# Minibinder edits against a PRELI/MSF1 domain-containing protein

The minibinder covered a largely hydrophobic surface of its target, a yeast PRELI/MSF1 domain-containing protein. Helices, strands and loops lined this site with phenylalanines, leucines, isoleucines and a tryptophan, interspersed with lysines and arginines.

Target sequence: MVQFIEHSHLYNHDFSTASLAYLNRYPNPYAKHVKSSDTLEHCIDEDGRLRTTRLVVKTGRLPQFIKPFLGTSLDSWIIEKSVIDPKGKILLSYTANVDHRKLLKVEEYLKYSCEDGINTLVESKVKFSSNFVGLKQKIEQWSHNRFLSNISNSREGLKFVMNRLKERGGLWYRERDTSSLL

Starting binder, 74 residues: MSEEDKRTVTYTLAFFFLSGGGDLSNAKIEAKEVDNKIILTFEQDGKTQVIELDEKESKNFRKDAKEFLKELKQ

All structures and outcomes here were computed rather than measured, so every statement about binding is a prediction.

At the start, binder loop residues G22 and L24 formed backbone hydrogen bonds with target R61. The binder's strands met target F65, K138, W142 and R146, and its second helix lay against target F132 and its neighbors. Each design was compared with its parent, the best design up to that point. All edits refer to binder positions.

## 1. L13F, D23V, E71L

Predicted affinity with L13F, D23V and E71L declined from that of the parent. Binder D23 had rested against target R61, binder E71 had grazed target K102, and binder L13 had no stable partner. Two acids near basic target residues became hydrophobic, which may have cost electrostatic attraction. The variant could not be placed reliably, so its contacts were unknown.

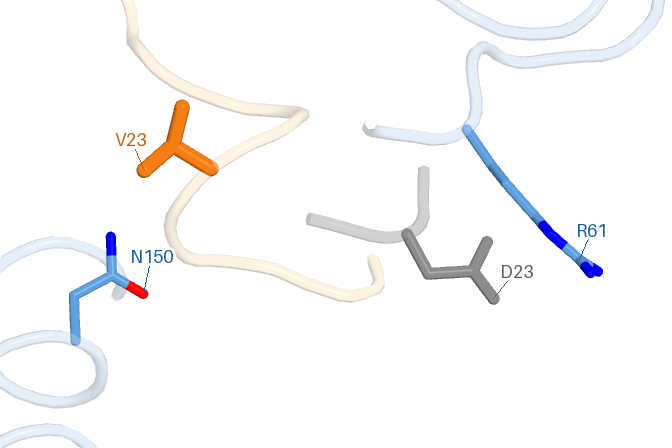
D23V overlaid on the parent's pose near target R61 and N150, with the old side chain gray, the new one orange and target residues blue. Each close-up shows one of several predicted models, with close polar atoms joined by dashes; the text follows the consensus of the predictions, so the two can differ.

## 2. L13R, L40R, L53M

Scoring L13R, L40R and L53M suggested poorer predicted binding. In the parent, binder strand residues L40 and L53 had touched target W142 and K138, respectively. No dependable pose emerged for the variant. Replacing two leucines with charged arginines may have disturbed hydrophobic packing, either at the interface or within the binder.

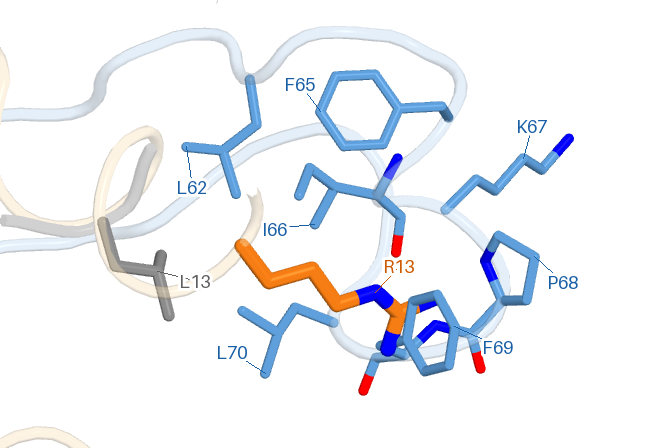
L13R overlaid on the parent's pose, with target F65, I66, F69 and L70.

## 3. L24I, I51F, E57D

After L24I, I51F and E57D, the binder was predicted to bind about as before. Binder I24 kept the backbone bond to target R61 and added contact with target L62. Binder F51 lost target W142, and the shorter D57 lost the salt bridge to target K138. As the pose shifted, binder D5 reached target F69 and binder Q49 reached target W142. Gains and losses may have canceled, and the edits were not kept.

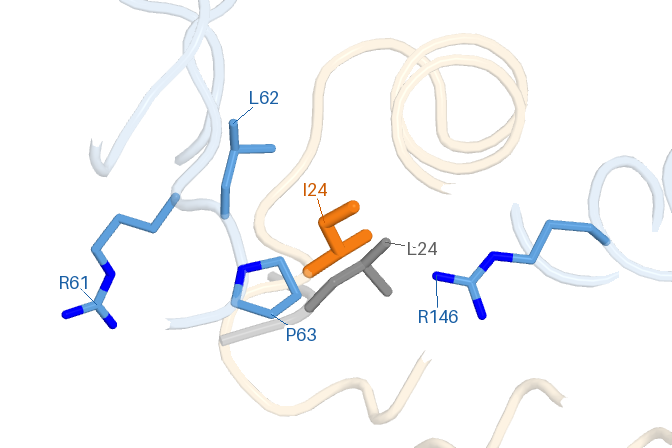
L24I with target R61, L62, P63 and R146.

## 4. F16G, Q44W, N60Q

F16G, Q44W and N60Q made predicted binding weaker. Binder Q44 had hydrogen-bonded to target R146, and binder N60 had touched target V133. Tryptophan lacks glutamine's acceptor oxygen, while glycine could have destabilized the first helix even though binder F16 had no steady target contact. The variant's placement was too uncertain to check either idea.

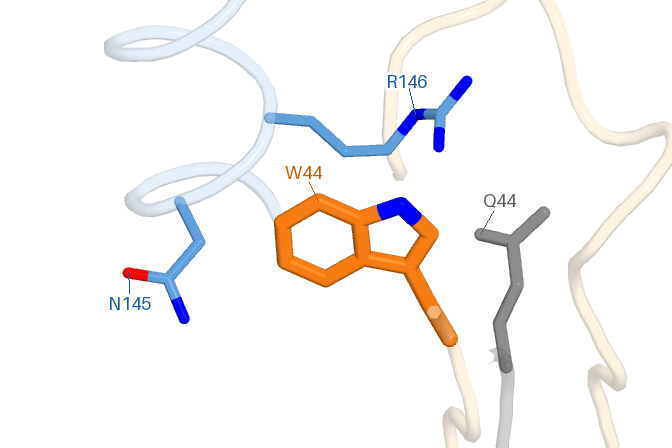
Q44W overlaid on the parent's pose, with target N145 and R146.

## 5. L24N, S25P, E52M

L24N, S25P and E52M were expected to lower affinity for the target. Binder L24 and E52 had bonded through their backbones to target R61 and K138, respectively, and the leucine also lay against target P63. Proline at binder position 25 may have distorted the loop, and asparagine offered less hydrophobic surface than leucine. No reliable pose was found, and the starting design remained the parent.

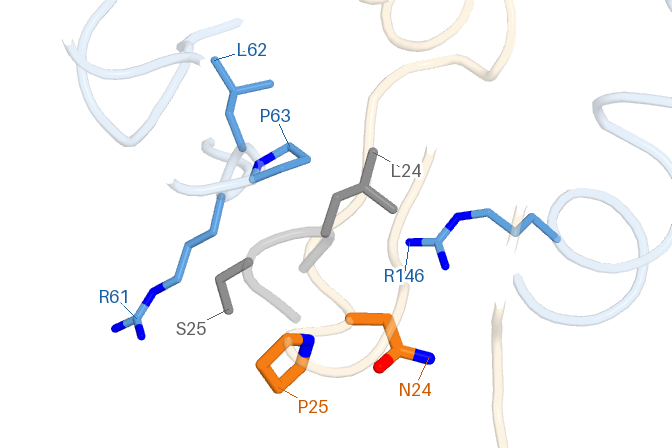
L24N and S25P overlaid on the parent's pose, with target R61, L62 and P63.

## 6. T8K, F17L, D64Q

Predicted affinity with T8K, F17L and D64Q improved over that of the parent. Two first-helix positions that had lacked steady contacts joined the interface: binder K8 lay against target F65, and binder L17 against target H100 and L104. Binder Q64 stayed on target F132 but hydrogen-bonded to the backbone of target N131, whereas the aspartate had bonded to target V133 and G134.

The pose shifted, bringing binder D5, V9 and L13 onto target F69, L70 and L74, while some strand contacts with target W142 and K138 disappeared. Engaging the first helix with hydrophobic surface plausibly outweighed those losses, though no single edit could be credited. This design became the parent.

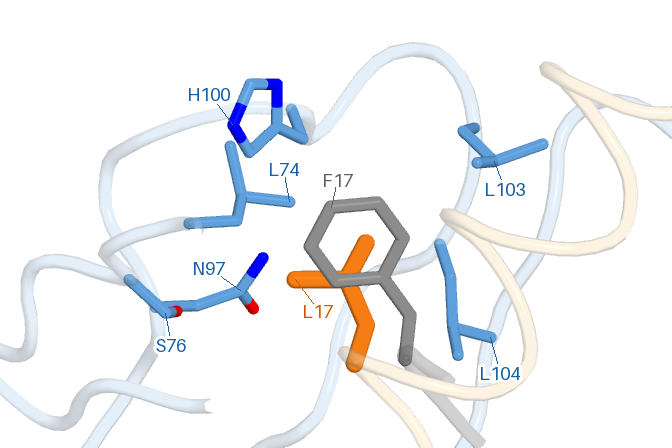
F17L with target L74, H100, L103 and L104.

## 7. D5E, V9K

Scoring D5E and V9K pointed to far poorer predicted binding. Binder V9 had sat among target I66, F69 and L70, with binder D5 also against that phenylalanine. The variant had no trustworthy pose. A charge in this hydrophobic patch seemed a likelier cause than the conservative D5E, but the two were not separated.

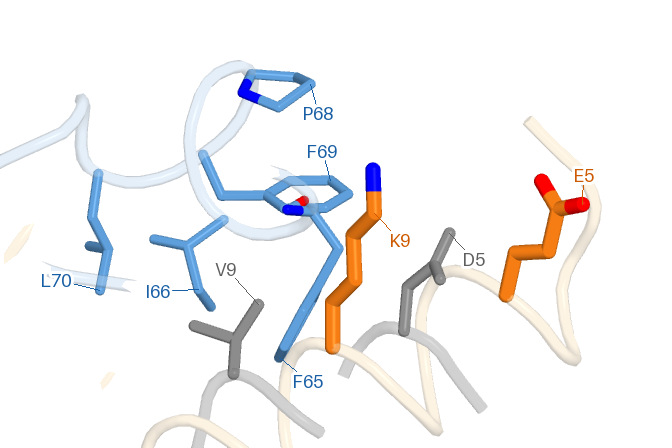
V9K and D5E overlaid on the parent's pose, with target I66, F69 and L70.

## 8. K47E, F68Y

After K47E and F68Y, the binder was predicted to bind more tightly. Binder Y68 preserved the phenylalanine's packing with target L103 and F132, while adding a hydrogen bond to target H100 and contact with target K102. Elsewhere, binder Y11 and I51 gained contact with target W142.

Tyrosine appeared to suit a spot where hydrophobic and polar residues met. Binder position 47 had no steady contact before or after, although its charge reversal could have helped at a distance. Both edits were carried forward.

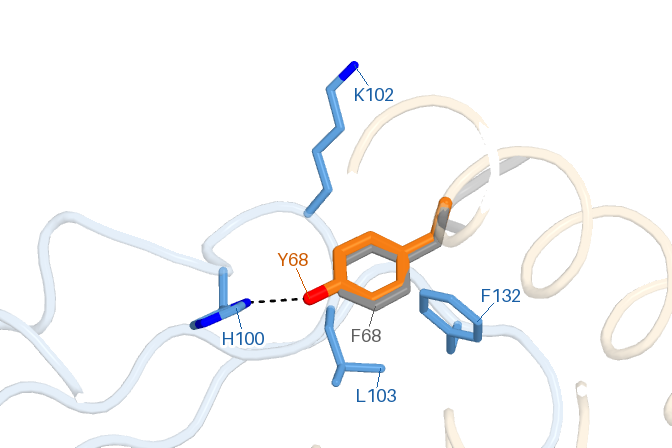
F68Y with target H100, K102, L103 and F132.

## 9. S25W, E71W

S25W and E71W made modeled binding much weaker. Binder S25 had formed a backbone hydrogen bond with target R61, but W25 lay against target K32 and H33 instead. Binder W71 touched target K102 and L103 but could not replace the glutamate's salt bridge to that lysine. The pose moved, separating binder V9 from target L70 and binder T10 from target F132. The new packing apparently did not make up for what was lost.

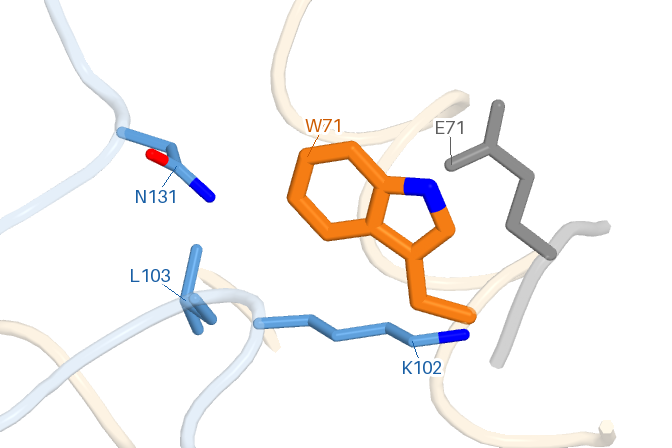
E71W with target K102, L103 and N131, the parent overlaid on the new pose.

## 10. F16K, S19W, I29L

F16K, S19W and I29L were expected to lower affinity sharply. Binder F16 had spread across target T59, G60, L74, D75 and S76, a surface that a flexible, charged lysine would probably cover poorly. Binder S19 had only brushed target R146 and N150, where tryptophan may have been too large, and binder I29 had met target F65. The new contacts could not be assigned with confidence.

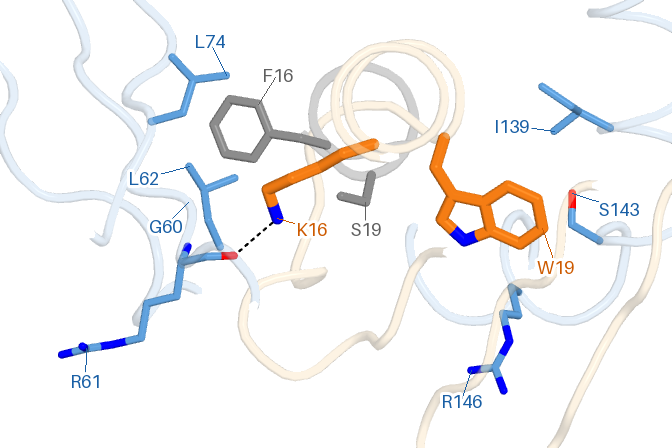
F16K and S19W with target G60, L74, S143 and R146.

## 11. L13F, I29Y, L72K

Predicted affinity with L13F, I29Y and L72K fell far below that of the parent. Binder L13 had contacted target L70 and L74, and binder I29 target F65, while binder L72 only skimmed target L70 and H100. The two larger rings may have crowded sites fitted to aliphatic side chains, but without a reliable pose the cause stayed open.

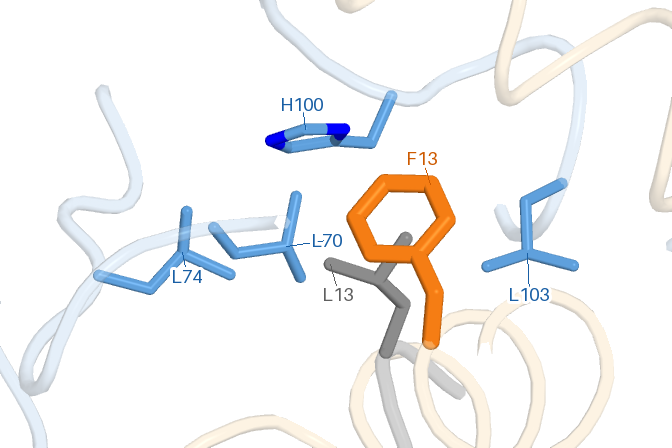
L13F overlaid on the parent's pose, with target L70, L74, H100 and L103.

## 12. L53R, Q64E

Scoring L53R and Q64E suggested much poorer predicted binding. Binder Q64 had hydrogen-bonded to the backbones of target N131 and V133, and binder L53 had touched target G134. The variant's position was unresolved. A glutamate side chain cannot donate a hydrogen bond as glutamine can, although the original aspartate had bonded to this same target segment, so charge alone was an incomplete explanation. Binder R53 may also have been repelled by target K138.

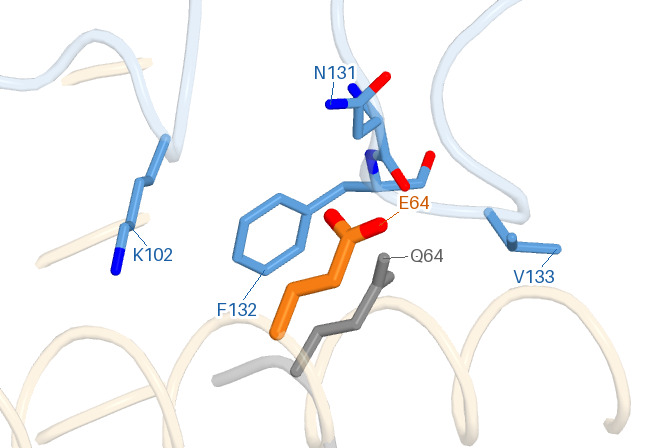
Q64E overlaid on the parent's pose, with target N131, F132 and V133.

## 13. F15H, L17K, S25W

After F15H, L17K and S25W, the binder was predicted to bind far more loosely. Binder F15 had rested on target W142 and R146, and binder L17 on target H100, L103 and L104. Making both polar probably weakened the first helix's hydrophobic face, while S25W again put bulk beside target R61. No convincing pose was available to distinguish these effects.

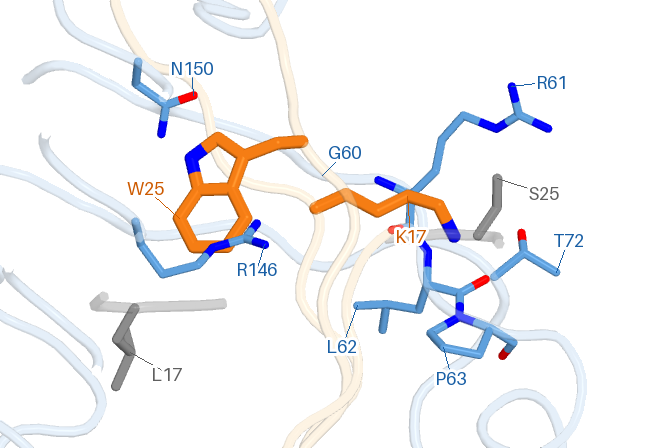
L17K and S25W overlaid on the parent's pose, with target G60, R61, L62 and P63.

## 14. V9K, T12F, L18W

V9K, T12F and L18W made computed binding much weaker. Binder positions 9 and 12 both lost target I66: the lysine retained target F69 and L70, while the phenylalanine moved to target L62 and P63. Binder W18 kept target F128 but exchanged target L104 and W142 for R146. Binder K8 and Y11 also lost their contacts with target F65 and W142. Three larger side chains may have kept the helix from seating properly.

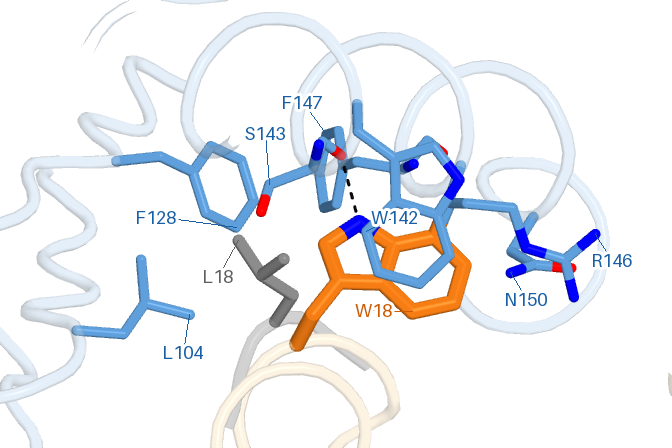
L18W with target L104, F128, W142 and R146.

## 15. T10I, L18F, A65S

T10I, L18F and A65S were expected to raise affinity greatly. Binder F18 retained target F128 and W142 and reached target I139 in place of L104. Binder I10 met target F132 as threonine had, but with a fully nonpolar side chain, while binder position 65 still only grazed that ring. Binder L13 traded target L70 for H100 and L103, and binder Q49 gained a hydrogen bond to the backbone of target S143.

Phenylalanine may have filled its aromatic surroundings better than leucine without the bulk of tryptophan, although its contribution was not isolated. All three edits passed into the new parent.

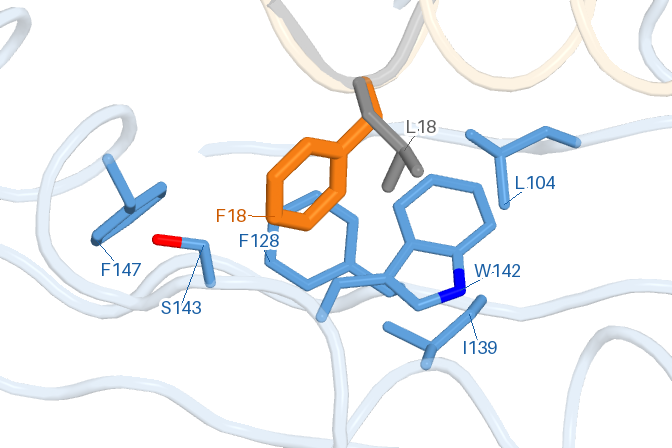
L18F with target L104, F128, I139 and W142.

## 16. T12A, F15Q, N60K

Predicted affinity with T12A, F15Q and N60K declined steeply from that of the parent. Binder A12 lost target I66. Binder Q15 left target W142 and R146 for G60 and L74, bonding to the latter's backbone, and binder K60 settled against target V133. In the shifted pose, binder M1, K8 and V9 lost contacts with target F69, F65 and I66, respectively. The ring at binder position 15 may have helped to orient the helix.

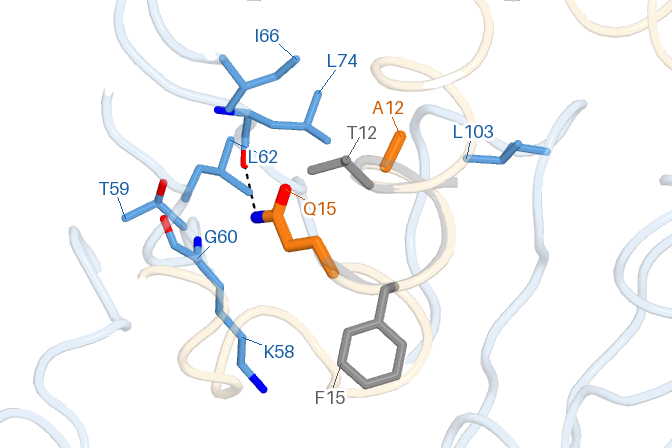
F15Q and T12A with target G60, I66, L74 and L103.

## 17. K8I, Y11A, Y68M

Scoring K8I, Y11A and Y68M indicated far poorer predicted binding. Binder I8 and A11 made no steady contacts, giving up target F65 and W142. Binder M68 still met target L103 and F132 but lost target K102 and the hydrogen bond to target H100. The pose shifted as well, suggesting that some of the replaced side chains had helped hold it in place.

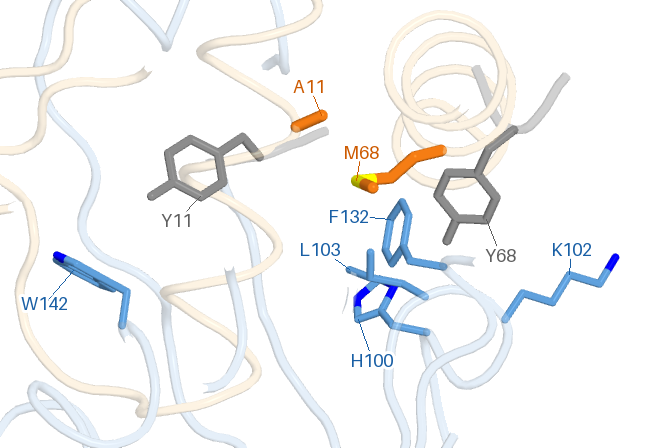
Y68M and Y11A with target H100, K102, L103, F132 and W142.

## 18. F16L, Q49M, Q64W

After F16L, Q49M and Q64W, the binder was predicted to bind much more loosely. Binder L16 kept none of the phenylalanine's contacts with target T59, G60, L74 and S76. Binder M49 and W64 stayed against target W142 and F132, respectively, but the glutamines' hydrogen bonds to the target backbone were gone. Hydrophobicity apparently could not stand in for ring shape and polar bonds, and the parent was retained.

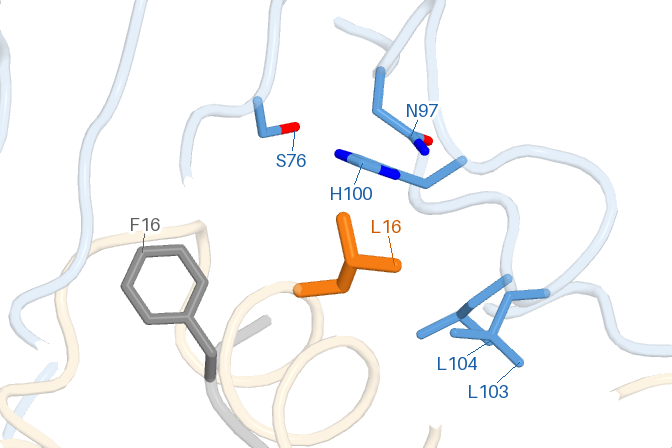
F16L with target S76, N97, H100, L103 and L104, the parent overlaid on the new pose.

## The final design

Design 15 was the best overall, with predicted binding far better than that of the starting design. It carried T8K, F17L and D64Q from design 6, K47E and F68Y from design 8, and its own T10I, L18F and A65S.

Final sequence: MSEEDKRKVIYTLAFFLFSGGGDLSNAKIEAKEVDNKIILTFEQDGETQVIELDEKESKNFRKQSKEYLKELKQ

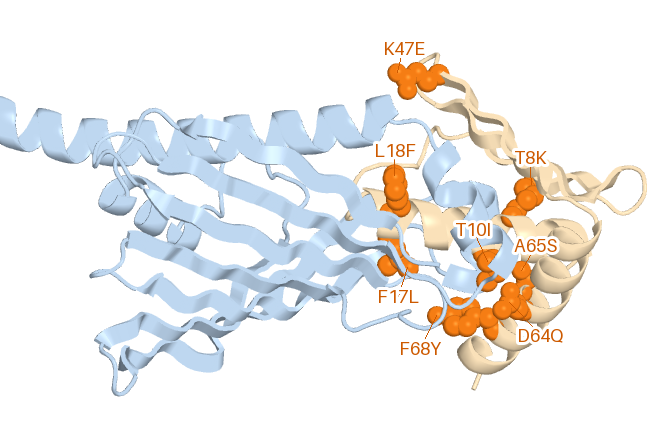
The final complex, with the target pale blue, the binder pale orange and side chains that differ from the start as orange spheres.

## What the target wanted from a binder

The predictions favored a first helix with a closely fitted hydrophobic face. Aliphatic binder residues suited three patches: V9 at target I66, F69 and L70, I10 at target F132, and L13 and L17 around target H100 and L103. Aromatic binder residues Y11, F15 and F18 gathered around target W142, while binder F16 covered target T59, G60, L74 and S76. Binder K8 and I29 lay against target F65.

Around that face, the predictions favored specific polar contacts. Binder Y68 bonded to target H100, binder Q44 to target R146, and binder Q49 and Q64 to the target backbone. Binder E57 and E71 paired with target K138 and K102, and the binder loop from G22 to S25 made backbone bonds with target R61.

The predictions disfavored designs that put lysine at binder positions 9, 16 or 17, replaced phenylalanine at 15 or 16, introduced tryptophan at 18 or 25, or traded polar bonding groups for hydrophobic ones. Because edits always came in groups, these preferences for individual positions remained inferences.